# Side chains at the interface of a minibinder and an SsgA family regulator

Let's begin with a phenylalanine. It sits in a loop of our target, an SsgA family sporulation/cell division regulator from Nakamurella, and offers its aromatic ring to the binder. The site also includes acidic loops and a helix that mixes greasy and charged side chains. Facing it is a helical minibinder of 88 residues.

Here is the target: MTPQPVTAQRHRTVVATTVMTLVTDGGDVPVDADLQFHTRDPFAVRMVFSIPGAAGVEWVFGRQLLVDGVDRPAGTGDVQLFPCEDVVILELDSPAGRARLLADRSAMTAFVRDTLDAVELGAEDVYFDIDREIDRLLAESLPGTALS

And here is the starting binder: MSLREEFIEELAEKTKEAIDDYAERTGKDTSESREVARKLIEALRRGDREAVREVLLYALRSRSTFLQLLMRYILEAAREILRRLRRR

Co-folded model of the target and the binder:
Amino acid sequence: MTPQPVTAQRHRTVVATTVMTLVTDGGDVPVDADLQFHTRDPFAVRMVFSIPGAAGVEWVFGRQLLVDGVDRPAGTGDVQLFPCEDVVILELDSPAGRARLLADRSAMTAFVRDTLDAVELGAEDVYFDIDREIDRLLAESLPGTALS
Amino acid sequence: MSLREEFIEELAEKTKEAIDDYAERTGKDTSESREVARKLIEALRRGDREAVREVLLYALRSRSTFLQLLMRYILEAAREILRRLRRR
């Protein structure tokens, strides 16, 4: 057995909880948001949005989108982020429609900082073993499978 | 058909189904996701590790939420297919 680097083998999860404001025509609704970053998937962050009595809805974002979005407008698809003073506006576009959420900017910035403390920018491949994923995709673990 | 060929074809089928489902549900343009999927499957058929690496990193670094989700789906589908094929 070959020893592996401690940082490359140790996986952890960064979590934060915050309350966001869902902006609706009928008024603002508080929504719980569970923010998650797993070093096993260091290119993404996960947010689970819920209201009491309902199942949460999970959205997966690129981590870089969130890193950008706490400081400047970011996003070109189903998820767009716009910082404005002490909030970050999240616009989420789904088949059910477009939703606008207001998040506390300092809470979002703290979560981003915690993810960067766990995995620094540019070091994602230390925690995401891309060679193992390539081996798996090439089906190199199947009995009798020839390489490339 | 070899086990490797069976794996690739099943992965291609699952990938196409995910893209078709997204397109049907959302009506959004999926031309980029289909091109990425095509490049990945062709690279797998050729056994071209560098091409596979390039496609993976492109998708995982994408600001497209669907492409990010699709690539994660593909990686998980690969694990499930391999697990099943190994049991045979």
């Amino acid at each position: 057995m070959t020893p592996q680097p401690v940082t490359a083998q140790r996986h952890r999860t960064v979590v934060a909880t915050t309350v966001m404001t869902l902006v609706t025509d009928g008024g603002d609704v508080p929504v719980d948001a569970d923010l998650q970053f797993h070093t096993r998937d260091p290119f993404a962050v996960r947010m689970v949005f819920s209201i009491p009595g309902a199942a949460g809805v999970e959205w997966v974002f690129g981590r870089q989108l969130l890193v950008d979005g706490v400081d400047r407008p970011a996003g070109t698809g189903d998820v767009q982020l716009f910082p404005c003073e002490d909030v970050v506006i999240l616009e989420l576009d789904s088949p059910a429609g477009r939703a606008r959420l207001l998040a506390d900017r300092s809470a979002m910035t703290a979560f981003v900082r915690d993810t960067l403390d766990a995995v620094e920018l540019g070091a994602e491949d230390v925690y995401f073993d891309i060679d193992r994923e390539i081996d798996r995709l090439l089906a190199e673990s199947l009995p009798g499978t020839a390489l490339s | 058909m070899s086990l490797r060929e069976e794996f690739i074809e099943e992965l291609a089928e699952k990938t196409k189904e995910a893209i078709d489902d997204y397109a049907e549900r959302t009506g959004k343009d999926t031309s980029e996701s289909r091109e990425v999927a095509r490049k990945l499957i062709e690279a797998l058929r050729r056994g071209d590790r560098e091409a596979v690496r390039e496609v993976l990193l492109y998708a995982l670094r994408s600001r497209s939420t669907f492409l990010q989700l699709l690539m994660r789906y593909i990686l998980e589908a690969a694990r499930e297919i391999l697990r099943r094929l190994r049991r045979r």

Every structure and binding outcome we discuss is a computational prediction, not a measurement. Each round makes one substitution in the template, meaning the best design so far, and is compared with that template.

## Round 1: V52Y

We start in the binder's third helix, where Val52 rests against the target's Ile134. The V52Y change seems to hurt predicted binding, and badly.

The tyrosine reaches both Ile134 and Leu137 of the target. But in the binder's first helix, Arg4 loses its hydrogen bond to the backbone of target Leu138, and Phe7 comes off target Leu137 and Ala139. The ring is probably too bulky here and pries that helix away. We keep valine.

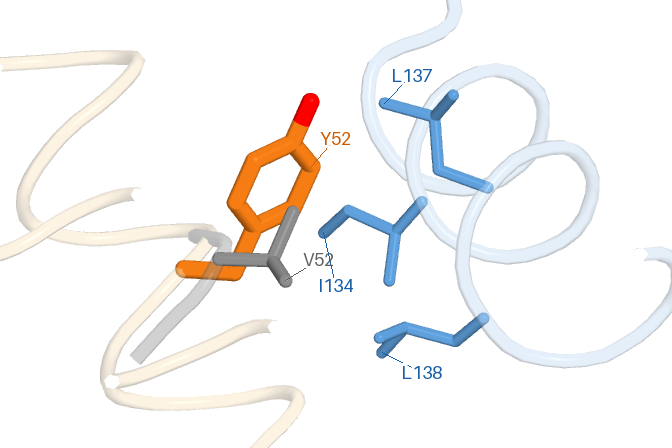
V52Y beside target Ile134, Leu137 and Leu138, with the old side chain gray, the new one orange and the target's residues blue. Throughout, dashed lines are the polar contacts of just the one model drawn; only those that persist from model to model count as bonds in the text.

## Round 2: K28N

Lys28, in a binder loop, forms salt bridges with the target's Asp78 and Asp93. With K28N, the modelled binder may well hold the target much as before.

Asparagine hydrogen-bonds to target Asp78, and the salt bridges go. Perhaps they are worth little, since water competes well for charged groups. The template stays as it is.

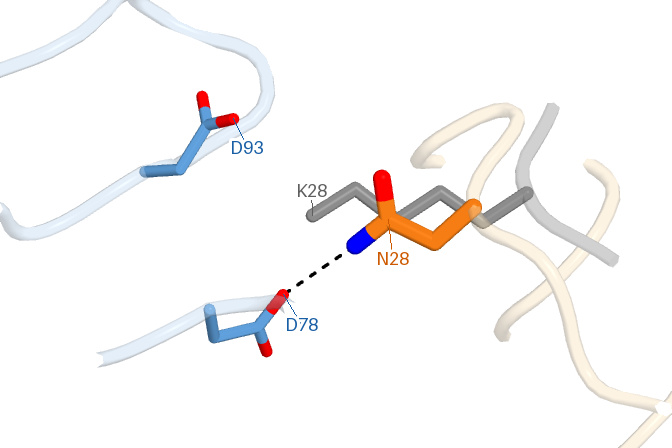
K28N with target Asp78 and Asp93.

## Round 3: L82A

In the binder's fourth helix, Leu82 lies against target Arg136, Ala139 and Leu142. If L82A is introduced, the computed verdict for binding is essentially no change.

Alanine only grazes target Leu142, but binder Phe7 now meets that residue, and binder Tyr22 settles against target Asp78. These additions may offset the loss. With no advantage for alanine, leucine stays.

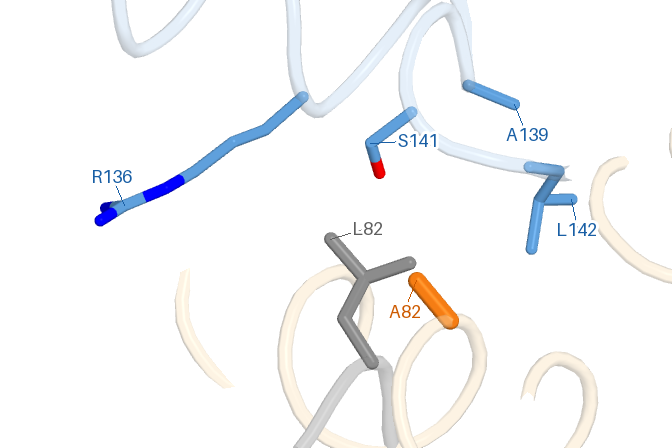
L82A with target Arg136, Ala139, Ser141 and Leu142.

## Round 4: R53I

Back in the third helix, binder Arg53 leans on target Ile130 and Ile134 and pairs its charge with Asp131. In this model, R53I appears to leave the binder no better or worse at binding.

Isoleucine retains only the contact with target Ile134, which suggests that this salt bridge is dispensable. The template is unchanged.

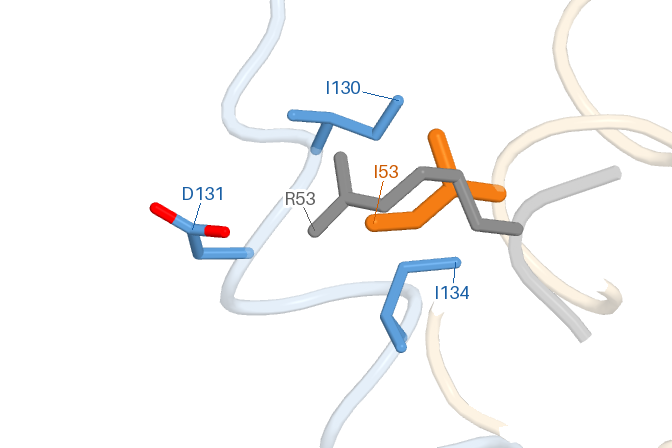
R53I with target Ile130, Asp131 and Ile134.

## Round 5: L56Y

One turn along, binder Leu56 touches the target's Ile130 and Leu137. Looking at L56Y, the predicted binding verdict is unfavorable.

Tyrosine keeps those partners and adds target Phe128, Glu133 and Ile134. Notice that touching more need not mean fitting better: the ring may crowd this greasy patch, or partly bury its hydroxyl at a cost. We stay with leucine.

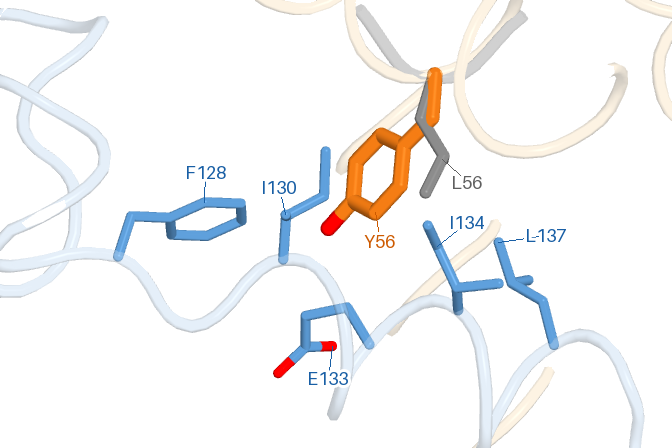
L56Y among target Phe128, Ile130, Glu133, Ile134 and Leu137.

## Round 6: L57V

Next door, binder Leu57 also sits against target Ile130. The L57V change seems to do next to nothing to predicted binding.

The shorter valine hardly reaches that isoleucine, so close packing from this position probably contributes little. Leucine remains in the template.

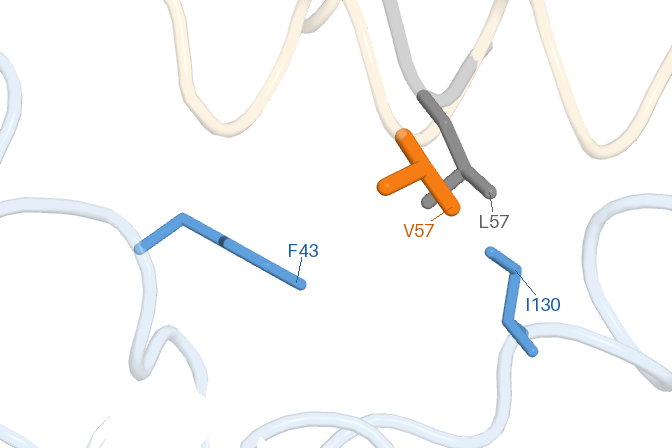
L57V with target Phe43 and Ile130.

## Round 7: R72I

The binder's Arg72, in the fourth helix, makes a salt bridge with target Asp41 while lying near the like charge of target Arg46. With R72I, the prediction is that the binder may well bind far less avidly.

Isoleucine merely brushes target Phe43, Ala44 and Gly62. The bridge to Asp41 is gone, as is the one from binder Arg63 to target Asp68. Arginine likely anchors this region, a benefit that outweighs any repulsion, and we keep it.

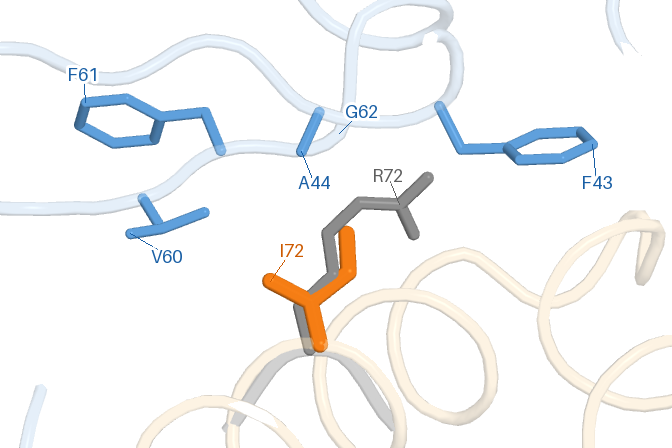
R72I, with the old binder laid onto the new pose, near target Phe43, Ala44, Val60, Phe61 and Gly62.

## Round 8: R72Y

Take the same binder arginine, paired with target Asp41, and make it a tyrosine. If R72Y is introduced, the expected verdict for binding is impairment.

The ring rests on target Ala44, and binder Gln68 gains hydrogen bonds to the backbone of target Phe43 and Gly62. That may explain why the loss is smaller than with isoleucine, but neither replacement gives the aspartate a positive partner. Arginine stays.

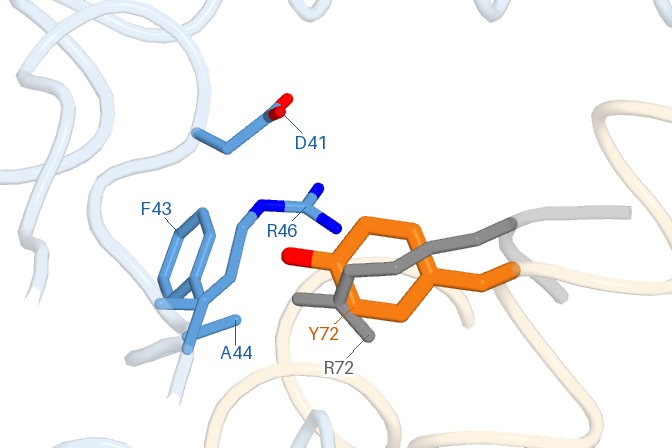
R72Y with target Asp41, Phe43, Ala44 and Arg46.

## Round 9: L75N

Binder Leu75, further along the fourth helix, contacts target Glu133 and Leu137. In this model, L75N appears to leave binding about where it is.

Asparagine hydrogen-bonds to target Glu133, while binder Tyr22 and Ala78 gain packing against target Asp78 and Arg136, respectively. Meanwhile, binder Arg49 lets go of target Glu140, and binder Leu85 leaves target Leu142. The gains and losses plausibly cancel, and the template keeps leucine.

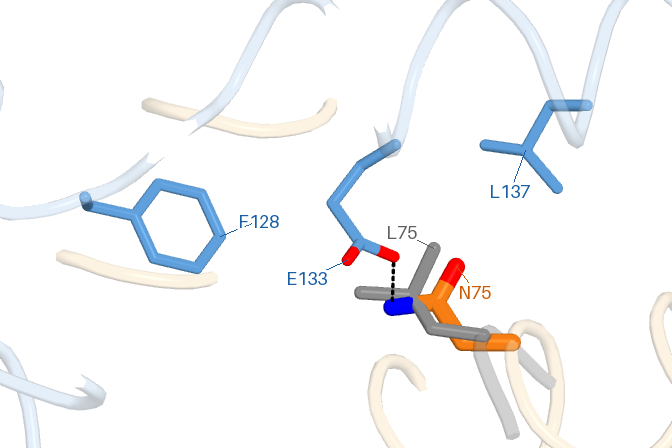
L75N with target Phe128, Glu133 and Leu137.

## Round 10: R61Y

Now to our opening phenylalanine, target Phe43, against which Arg61 of the binder's third helix lies. For R61Y, the computed binding verdict is unfavorable.

Tyrosine still meets that ring, and it also touches and hydrogen-bonds to target Glu124. Binder Thr65 picks up target Phe61. These all look like gains, so the contacts don't explain the result. We retain arginine.

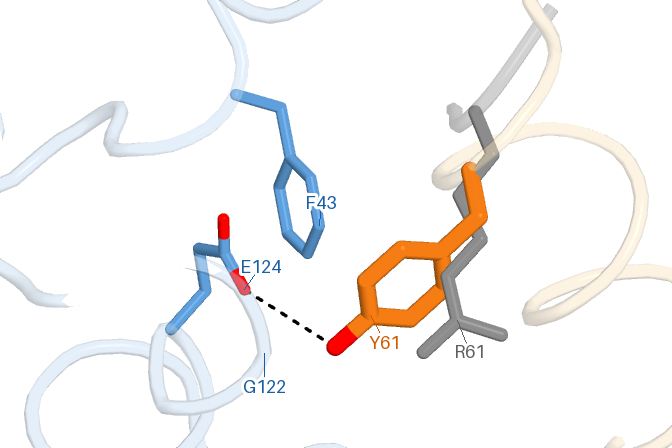
R61Y with target Phe43, Gly122 and Glu124.

## Round 11: R61I

What if binder Arg61, still lying against target Phe43, becomes an isoleucine? The R61I change seems to make no real difference to modelled binding.

Isoleucine preserves that contact, and binder Tyr22 adds packing against target Asp78. The positive charge thus looks optional, with an aliphatic side chain tolerated where tyrosine is not. The template stands.

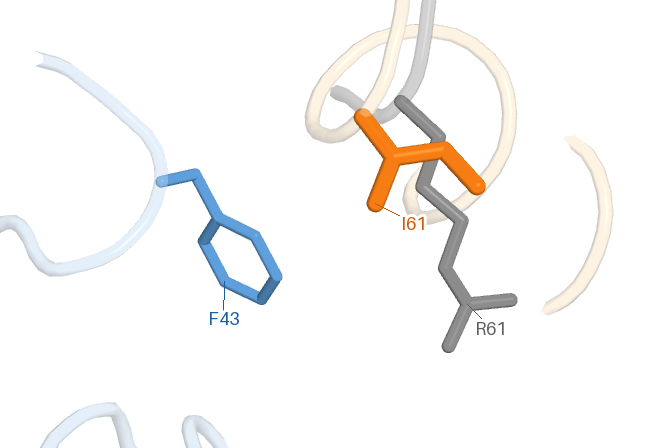
R61I beside target Phe43.

## Round 12: R79H

Arg79, in the binder's fourth helix, bridges to target Glu133 and lies along target Arg136 despite their like charges. With R79H, the binder may well bind about as before, according to the prediction.

Histidine stays against target Arg136, with neither the salt bridge nor the close like charge. Losing an attraction along with a repulsion may be an even trade. We don't carry it forward.

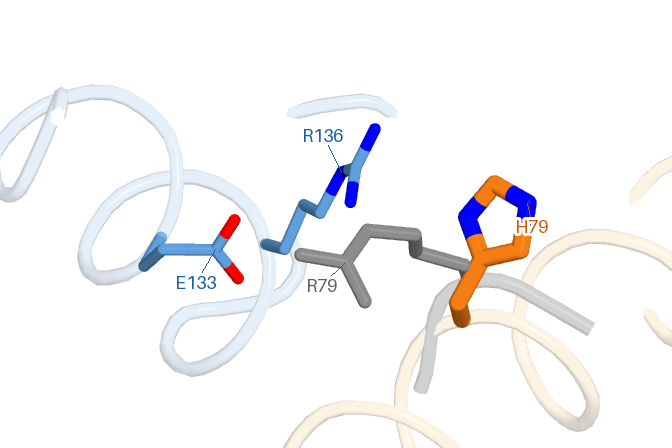
R79H with target Glu133 and Arg136.

## Round 13: L44Q

In the binder's second helix, Leu44 makes a hydrophobic contact with target Leu137. If L44Q is introduced, the predicted verdict for binding is improvement.

Glutamine hydrogen-bonds to the backbone of that same target leucine. Binder Val52 gains packing against target Leu138, and binder Tyr22 against target Asp78, although binder Arg49 loses its bridge to target Glu140. Backbone groups near the end of a helix often lack partners, which may be why an amide suits this spot. The L44Q variant becomes the template.

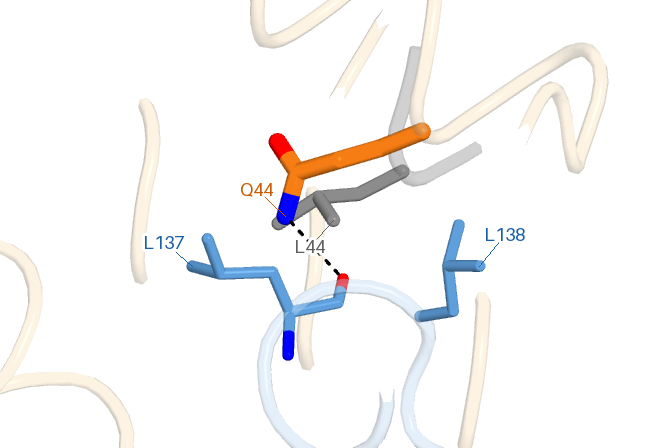
L44Q with target Leu137 and Leu138.

## Round 14: R49K

In this template, Arg49 of the binder's third helix bridges to target Asp131 and Asp135, hydrogen-bonds to the Asp131 backbone, and lies across Ile134 and Leu138. In this model, R49K appears to leave the binder neither stronger nor weaker.

Lysine gives up target Asp131 but keeps the packing and the bridge to Asp135. A long, positive side chain seems sufficient. We continue with arginine.

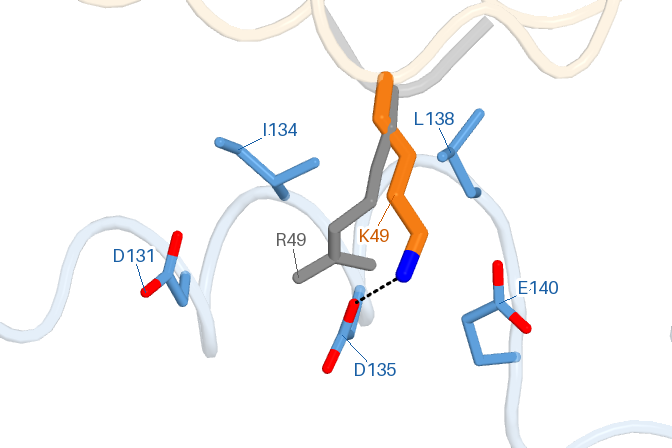
R49K with target Asp131, Ile134, Asp135, Leu138 and Glu140.

## Round 15: S64N

Binder Ser64, in the loop before the fourth helix, has no consistent contact with the target. Looking at S64N, the modelled binding verdict is favorable.

Asparagine itself only skims target Thr76 and Gly77. But the backbone of binder Arg63 now hydrogen-bonds to that of target Thr76, and binder Gln68 trades its packing against target Gly62 for a hydrogen bond to that residue's backbone. The benefit may be indirect, through the shape of the loop. S64N joins L44Q in the template.

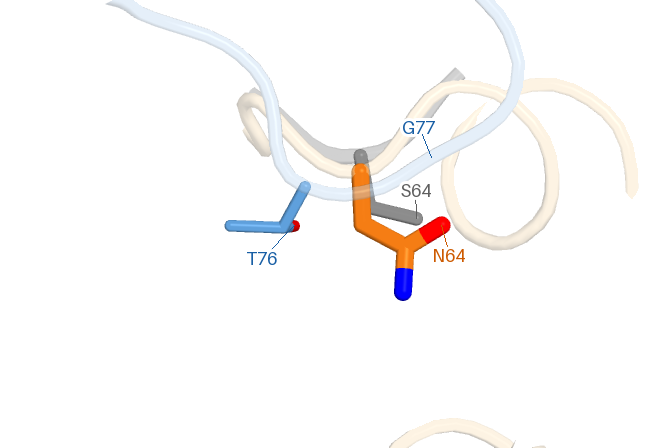
S64N with target Thr76 and Gly77.

## Round 16: Q68F

Gln68, in the binder's fourth helix, now hydrogen-bonds to the backbone of target Phe43 and Gly62. The Q68F change seems to help predicted binding.

Phenylalanine gives up those bonds and nestles among target Phe43, Ala44, Phe61 and Gly62, while binder Leu69 loses touch with target Val60. Covering this largely nonpolar patch is probably worth more than the hydrogen bonds. We add Q68F to the template.

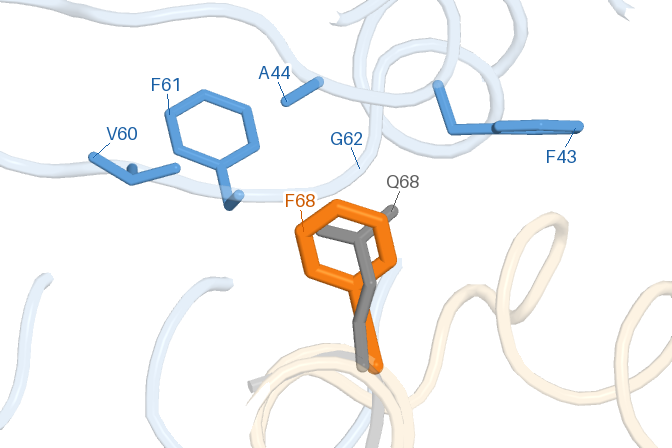
Q68F among target Phe43, Ala44, Val60, Phe61 and Gly62.

## Round 17: N64L

We return to the binder's loop, where Asn64 now just brushes target Thr76. With N64L, the modelled binder may well be about as avid as before.

Leucine makes glancing contact with target Thr76 and Gly77, and binder Thr65 loses a backbone hydrogen bond with target Thr76. Since leucine does about as well, asparagine's advantage over serine probably doesn't depend on its amide. Asparagine stays.

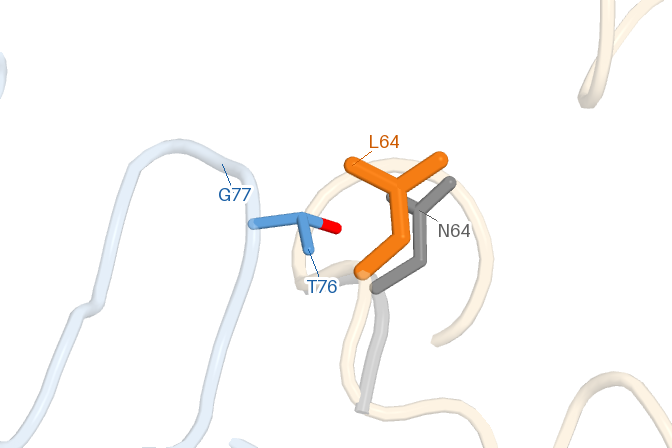
N64L with target Thr76 and Gly77.

## L44Q+S64N+Q68F

The best design in this series carries L44Q+S64N+Q68F. It ranks far above the start in predicted binding, and its interface is modelled with confidence.

Here is its sequence: MSLREEFIEELAEKTKEAIDDYAERTGKDTSESREVARKLIEAQRRGDREAVREVLLYALRSRNTFLFLLMRYILEAAREILRRLRRR

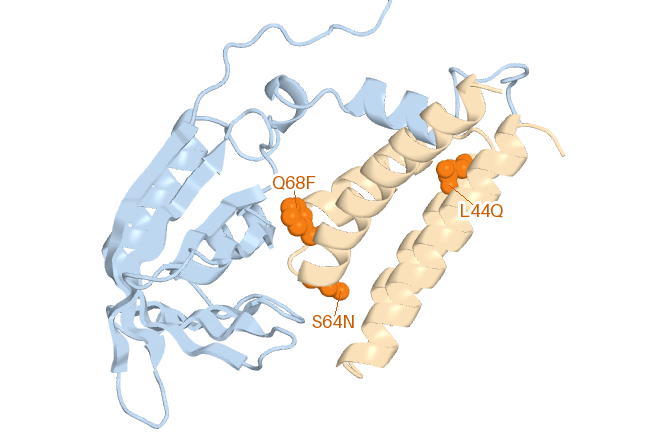
The whole complex, with the target pale blue, the binder pale orange and the side chains of L44Q+S64N+Q68F as orange spheres.

## What this target wants from a binder

Along the target helix that bears Ile130, Ile134, Leu137 and Leu138, the predictions favor modest aliphatic side chains, the binder's Val52 and Leu56, with its Phe7 alongside. At binder position 44 they prefer a glutamine that can reach the target's backbone.

Around target Phe43, they favor an aromatic ring at binder position 68 and an arginine at binder position 72 to pair with target Asp41. In the nearby binder loop, position 64 does better with asparagine than serine, and leucine serves about as well as asparagine.

Binder positions 28, 49, 53, 57, 75, 79 and 82 each tolerate the single substitution tried there, so many visible contacts, salt bridges included, appear individually expendable. What the predictions tell us to avoid is tyrosine at binder positions 56, 61 and especially 52, and giving up the positive charge at binder position 72.